Target: bAvd-like domain-containing protein from Hyphomicrobiales (the sequence may be a single domain of it).

Target sequence: MTRDEFVNPQDLAIVEKFEKAVAYLYPIFQRCPRSHSVLRDRLIGLLFDQVGFLYQAAKSKQASKLYAADANLATLRFWLRFASSPDLKFLSHHQHKVALRHIAEAGSMLGQWIKSAKGNGRSGS

Starting binder sequence: SIKEFLKEIISASGMTPAEVKAMLSSLLSDLNKEGKNPEDKKKNKPLKKFLKKFLKEVDKEMKKEQ

A model of the two together, with the target as the first chain:
Amino acid sequence: MTRDEFVNPQDLAIVEKFEKAVAYLYPIFQRCPRSHSVLRDRLIGLLFDQVGFLYQAAKSKQASKLYAADANLATLRFWLRFASSPDLKFLSHHQHKVALRHIAEAGSMLGQWIKSAKGNGRSGS
Amino acid sequence: SIKEFLKEIISASGMTPAEVKAMLSSLLSDLNKEGKNPEDKKKNKPLKKFLKKFLKEVDKEMKKEQ
């Protein structure tokens, strides 16, 4: 149905929604204590990798691209939760909730795309 | 507590304790590689200690699930 060169403009909305999470989290990560720089760098990497994964998923909607985007998003959610640990407090409780809210919007869209891909076929041709 | 936080992560994420262990171990590995010099090792020590405590709790949860 879709061609490789065509991306539905509404499909790029997922990237725009996730960019809200980037805009919120990136300044917070940049200001973190030096003792947490390795965790900070991992979170920054996951954050920007997610943009790339969502772009690839929106372009092709192939199952492999959708699952890769979903896997990275799950990894990002895990580390955001870990970073909000009461003992670590890399993120405050409020910051964690706001971040998850932005991520949930993109996650919901991605979940619908995965559901649709399963209904259309098993191969990622 | 670390125990209660771990249970919350597992419940919320849907990950098994083994998957959680793999994730935390990867961070510990990165922290060990960050040892470019003694000052970096000292800087990372508090997070490494927290991670090691957290991994001990994960190991306990893995034994319960067998």

Every gain, loss or lack of effect described here is a computational estimate, as is every structure, and none has been measured.

## Trial 1: F50L

F50L, in the binder's third helix, is predicted to strengthen binding relative to the starting design. The phenylalanine lies against target F82 and D87. Leucine keeps D87 and trades F82 for L88, a hydrophobic residue in the same target loop as D87. A smaller aliphatic side chain may fit this loop better than a rigid ring. The gain comes even though binder F5 loses touch with F82 and binder K43 moves near the like-charged target R34. The F50L design becomes the reference, the best so far, on which further changes are made and against which they are judged.

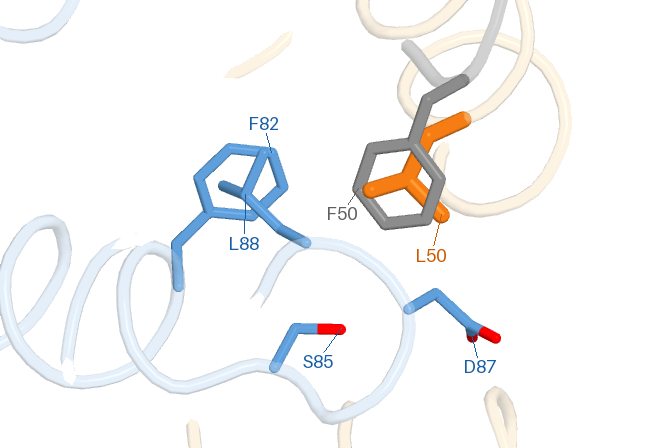
F50L beside target F82, D87 and L88, with the old side chain in gray, the new one in orange and target residues in blue. Throughout, dashed lines are the polar contacts of just the one model drawn; the description keeps to bonds found in a majority of the models.

## Trial 2: L47G

Changing L47 to glycine is predicted to be strongly deleterious. In the reference, this third-helix leucine bridges target F82 and L88, whereas glycine makes no lasting contact with the target. Binder F5 regains F82, but that does not compensate. Removing the side chain probably leaves a hydrophobic gap, and glycine may also loosen the helix. L47 stays.

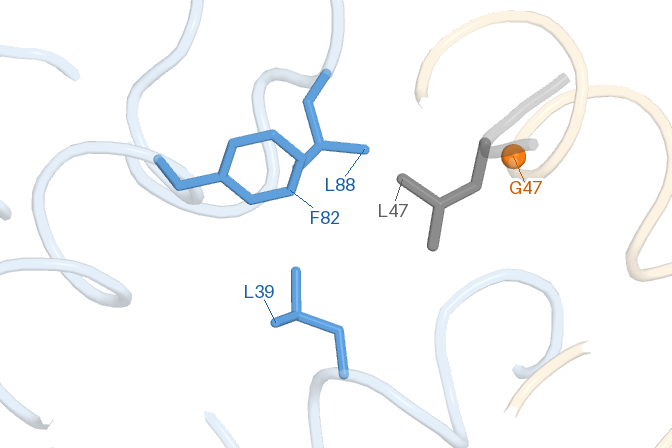
L47G, shown with target L39, F82 and L88.

## Trial 3: L27F

L27F is predicted to weaken binding greatly. L27 sits in the binder's second helix, against target R42 and W79. Phenylalanine keeps both and also reaches V38 and L39. Elsewhere, binder S13 picks up target A74 and binder L51 picks up W79, but binder F5 loses S85 and P86, and binder M15 loses F78. The ring seems to make its extra contacts at the expense of the fit in other places. The reference keeps leucine.

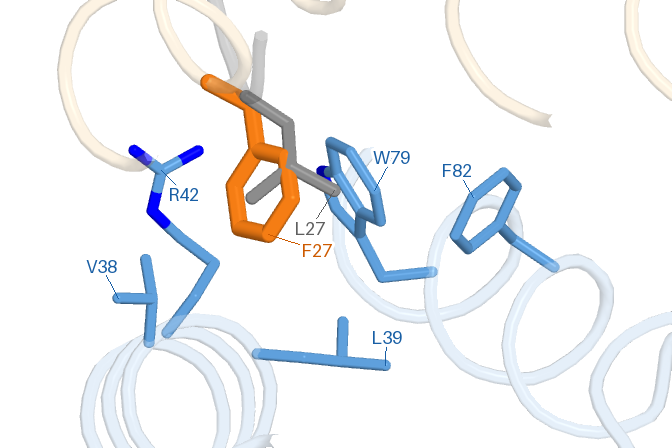
L27F among target V38, L39, R42 and W79.

## Trial 4: L51M

The prediction for L51M is neutral. Leucine and methionine both touch target F82 from the third helix, and the only other difference is that binder F5 regains F82. The two side chains are hydrophobic and similar in volume, which probably lets either serve here. The change is not carried forward.

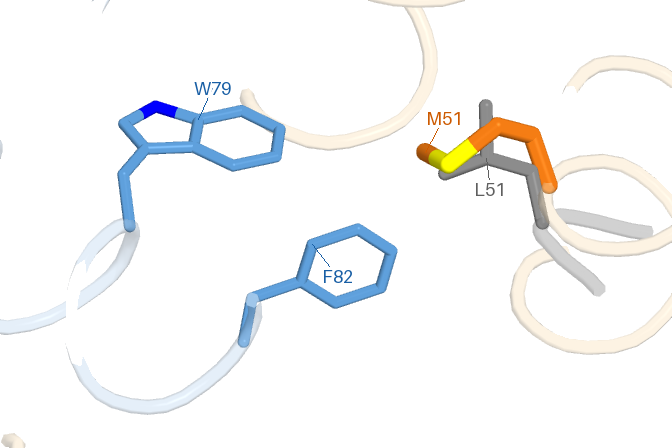
L51M next to target W79 and F82.

## Trial 5: L27Q

Glutamine at position 27 is predicted to be highly deleterious. Where leucine rests against target R42 and W79, the variant yields no reliable model of the complex, so its contacts cannot be described. One plausible reading is that a polar amide is a poor substitute for a hydrophobic side chain beside the tryptophan ring. L27 is retained.

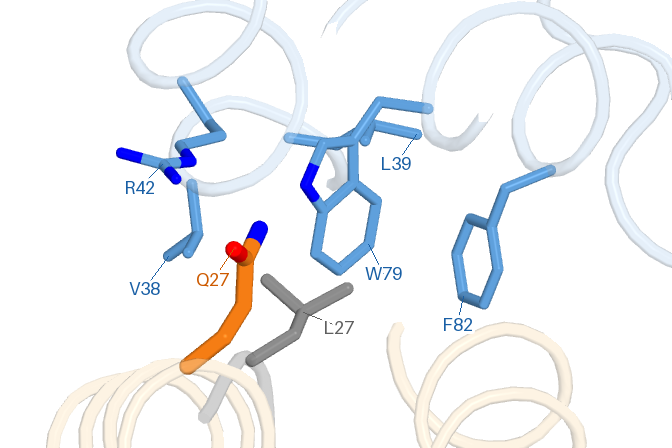
Position 27 for the L27Q change, with target R42, W79 and F82.

## Trial 6: S26D

S26D, in the second helix, is predicted to weaken binding. The serine holds target R42 through hydrogen bonding that includes a backbone bond, and aspartate replaces this with a salt bridge. Opposite charges look attractive, but binder D30 already pairs with R42. A second carboxylate may add little while being costly to strip of water and disturbing the hydrogen-bond geometry. Serine remains in the reference.

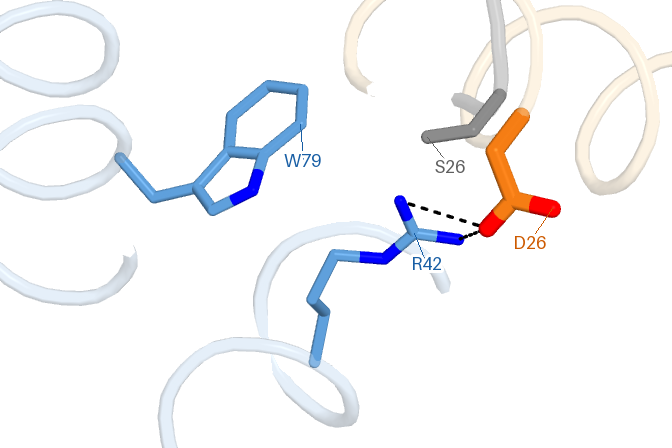
S26D alongside target R42 and W79.

## Trial 7: L27A

A large loss of binding strength is predicted for L27A. Alanine still touches target R42 and W79, but the binder settles in a different position. Binder F5 and F54 now meet target F78, and binder L51 meets W79. Meanwhile F5 leaves S85 and P86, and the salt bridge from binder E8 to target R81 breaks. A methyl group is probably too small to fill leucine's space and hold the arrangement in place. The change is dropped.

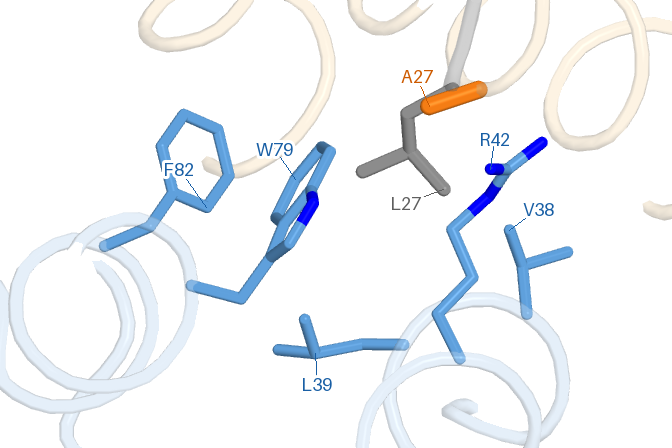
L27A with target R42, W79 and neighboring residues.

## Trial 8: F5I

F5I is predicted to be deleterious. From the first helix, F5 spans target R81, S85 and P86, where a target helix gives way to a loop. Isoleucine keeps R81 and S85 but no longer reaches P86. Aromatic rings often stack well against proline, and the shorter, branched side chain probably cannot cover the same surface. The reference is unchanged.

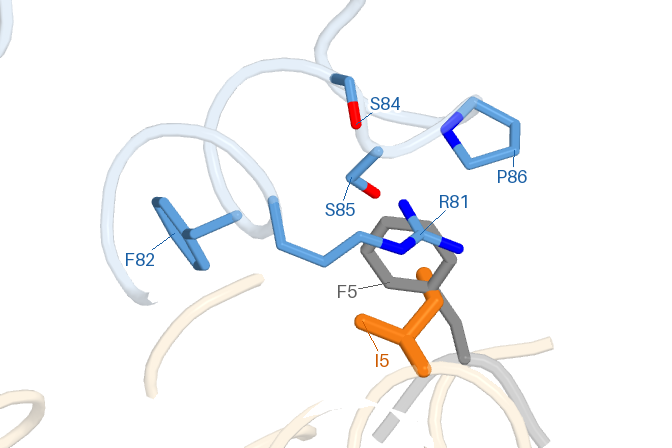
F5I near target R81, S85 and P86.

## Trial 9: F54L

Replacing F54 with leucine is predicted to weaken binding. Both side chains contact target F82 from the third helix. Around them, binder F5 and L27 gain F82, while F5 loses P86, binder L24 loses W79 and binder K43 moves away from target R34. These mixed shifts do not clearly explain the result, though an aromatic ring may pair with F82 better than leucine does. F54 is kept.

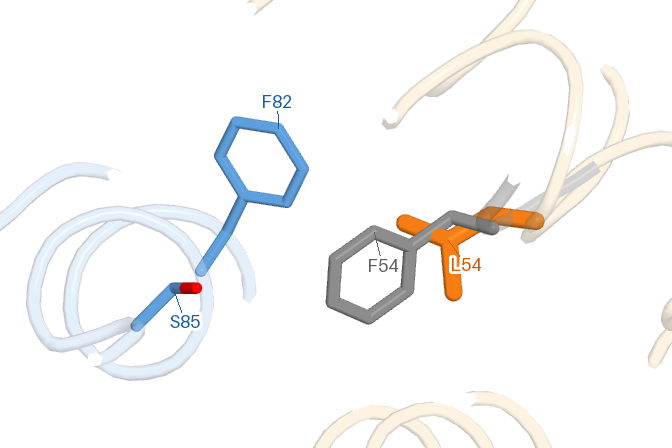
F54L beside target F82 and S85.

## Trial 10: M15F

M15F is predicted to be beneficial. Position 15 lies in the loop between the binder's first two helices, where methionine touches target A74 and F78. Phenylalanine keeps these and adds T75, with no other contacts changing. A broad, rigid ring likely covers this stretch of target helix more fully than the flexible methionine, and it offers F78 an aromatic partner. The reference now carries M15F/F50L.

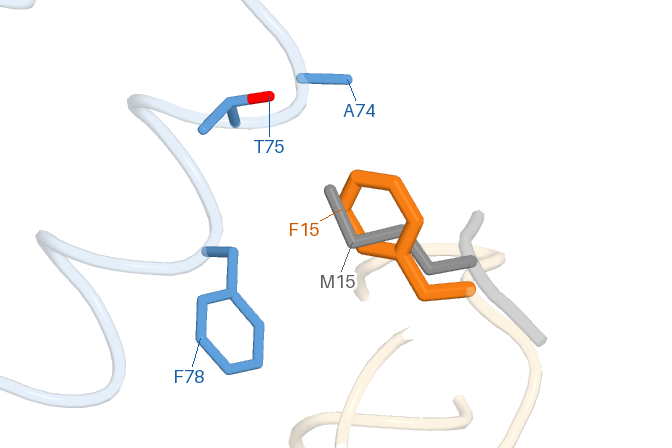
M15F against target A74, T75 and F78.

## Trial 11: L27F

On the updated reference, L27F is predicted to be strongly deleterious. Leucine here touches target L39, R42 and W79, and phenylalanine adds V38. Binder L50 gains target F82, but binder F5 loses P86, F15 loses F78 and L24 loses F82. As in trial 3, the bulkier residue appears to pull other hydrophobic side chains off their partners. It is not adopted.

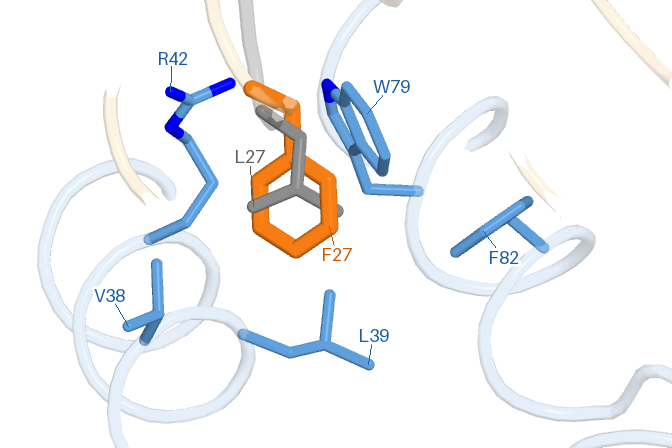
L27F surrounded by target V38, L39, R42 and W79.

## Trial 12: L27T

L27T is predicted to weaken binding sharply. Threonine stays in touch with target W79 and forms a hydrogen bond to R42, but gives up leucine's contact with L39. Binder S26 loses its hydrogen bonding to R42, so the new bond comes at a neighbor's expense. Binder F5 also loses P86, although it and L50 gain F82. Taken with the other substitutions here, this suggests that the site needs both leucine's size and its nonpolar character. Leucine stays.

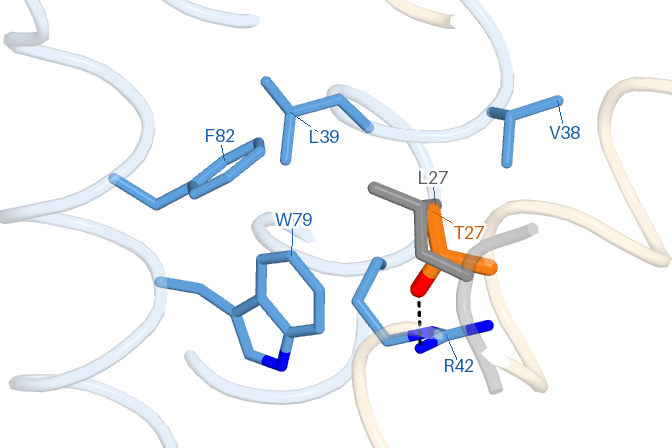
L27T with target L39, R42 and W79.

## Trial 13: L50E

The predicted effect of L50E is deleterious. Leucine contacts target D87 and L88, whereas glutamate loses L88 and brings its negative charge close to that of D87. Binder L47 gains target L39 and binder F54 gains S85, while binder M23 loses W79. Charge repulsion and the lost hydrophobic contact probably both contribute, consistent with L88 mattering in trial 1. The reference retains L50.

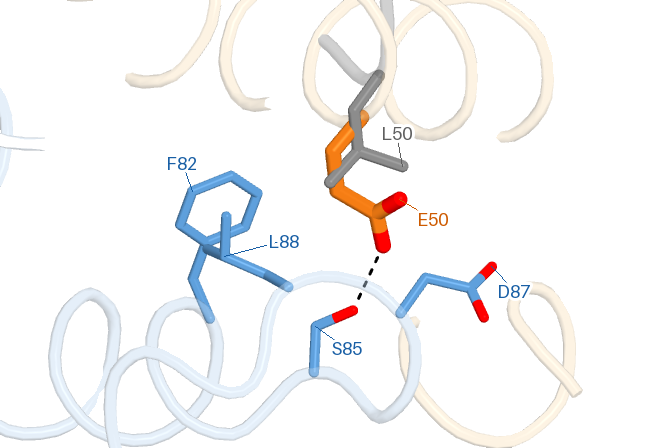
L50E facing target D87 and L88.

## Trial 14: F5I

With M15F present, F5I is again predicted to weaken binding. Isoleucine holds target R81 and S85 and misses P86, just as in trial 8. This time binder F15 also loses target F78, and binder L50 gains F82. The loss of P86 is common to both trials, which supports the inference that the ring's reach matters. F5 remains.

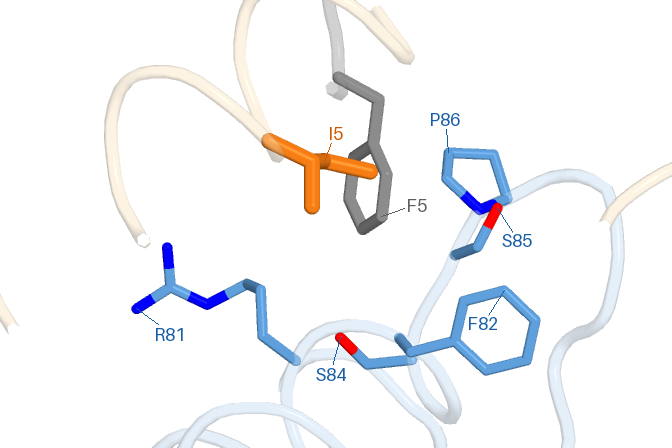
F5I shown with target R81, S85 and P86.

## Trial 15: I9L

I9L, in the first helix, is predicted to strengthen binding. Isoleucine contacts target F78 and R81, and leucine extends to F82 as well. Binder F5 also gains F82, and binder A12 comes against R81. Leucine has the same volume as isoleucine but branches farther from the backbone and is more at home in a helix, which may let this helix sit more snugly on the target. The change joins the reference, now I9L/M15F/F50L.

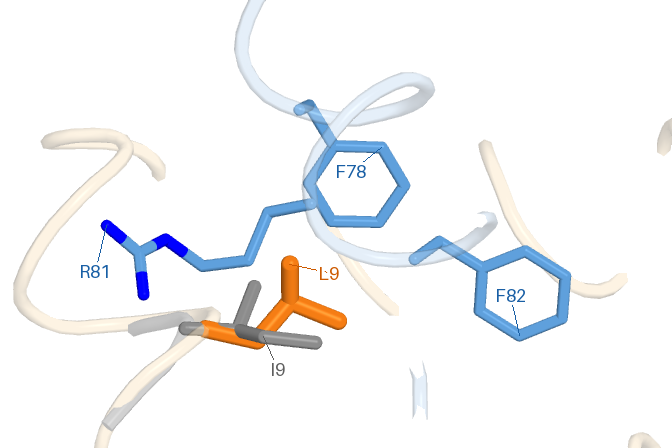
I9L next to target F78, R81 and F82.

## Trial 16: L27F

In this background L27F is predicted to be deleterious, though less severely than before. Leucine now touches target L39, R42, W79 and F82, and phenylalanine trades F82 for V38. The backbone hydrogen bond between binder S26 and target R42 disappears, as does the contact between binder L50 and target L88. Once again the ring seems too bulky to fit without disturbing other contacts. The reference stands.

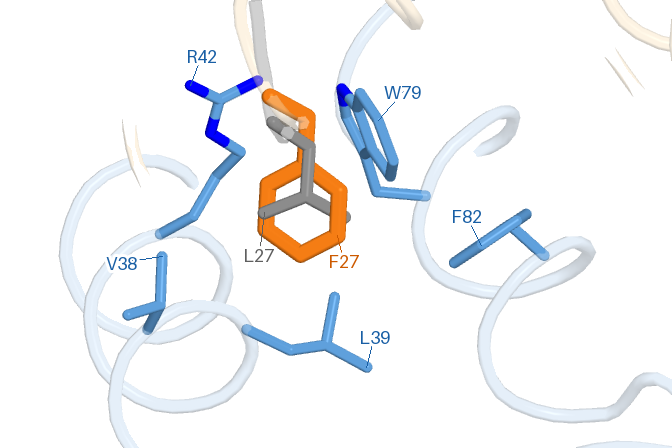
L27F amid target V38, L39, R42, W79 and F82.

## The best design

The best design overall carries I9L/M15F/F50L. It is predicted to bind much more strongly than the starting design, and its interface is modelled with confidence.

Final binder sequence: SIKEFLKELISASGFTPAEVKAMLSSLLSDLNKEGKNPEDKKKNKPLKKLLKKFLKEVDKEMKKEQ

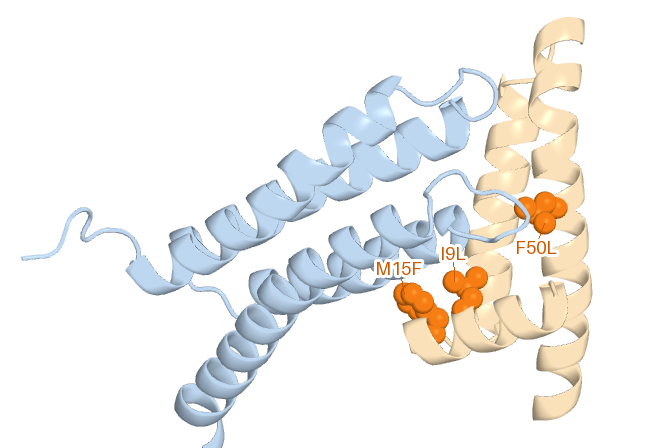
The whole final complex, with the target in pale blue, the binder in pale orange and the side chains that differ from the start as orange spheres.

## What the target wants from a binder

The predictions favor close hydrophobic cover of target F78, W79 and F82, supplied by all three binder helices. Binder L9, F15, V20, M23 and L24 gather around F78, while L47, L51 and F54 meet F82 from the third helix. Of these, V20, M23 and L24 were never varied, so their importance is inferred from contacts alone. Binder position 27, against target L39, R42, W79 and F82, is highly selective: leucine is predicted to outperform the larger, smaller and polar replacements tried.

The choice among hydrophobic side chains depends on the site. Phenylalanine is favored at binder position 5 to reach target P86, at 15 to cover A74, T75 and F78, and at 54 beside F82. Leucine is favored at 9, and at 47 and 50, which both contact target L88. Position 51 accepts leucine or methionine about equally.

Polar contacts flank this core in the model, with binder E8 pairing with target R81, binder D30 and S26 holding target R42, and binder E34 hydrogen bonding to target S37. Only S26 was tested, and serine is favored over aspartate. The predictions argue against an acidic residue facing target D87, against removing the side chain at binder position 47, and against accepting a new local contact or salt bridge when it displaces interactions that are already in place.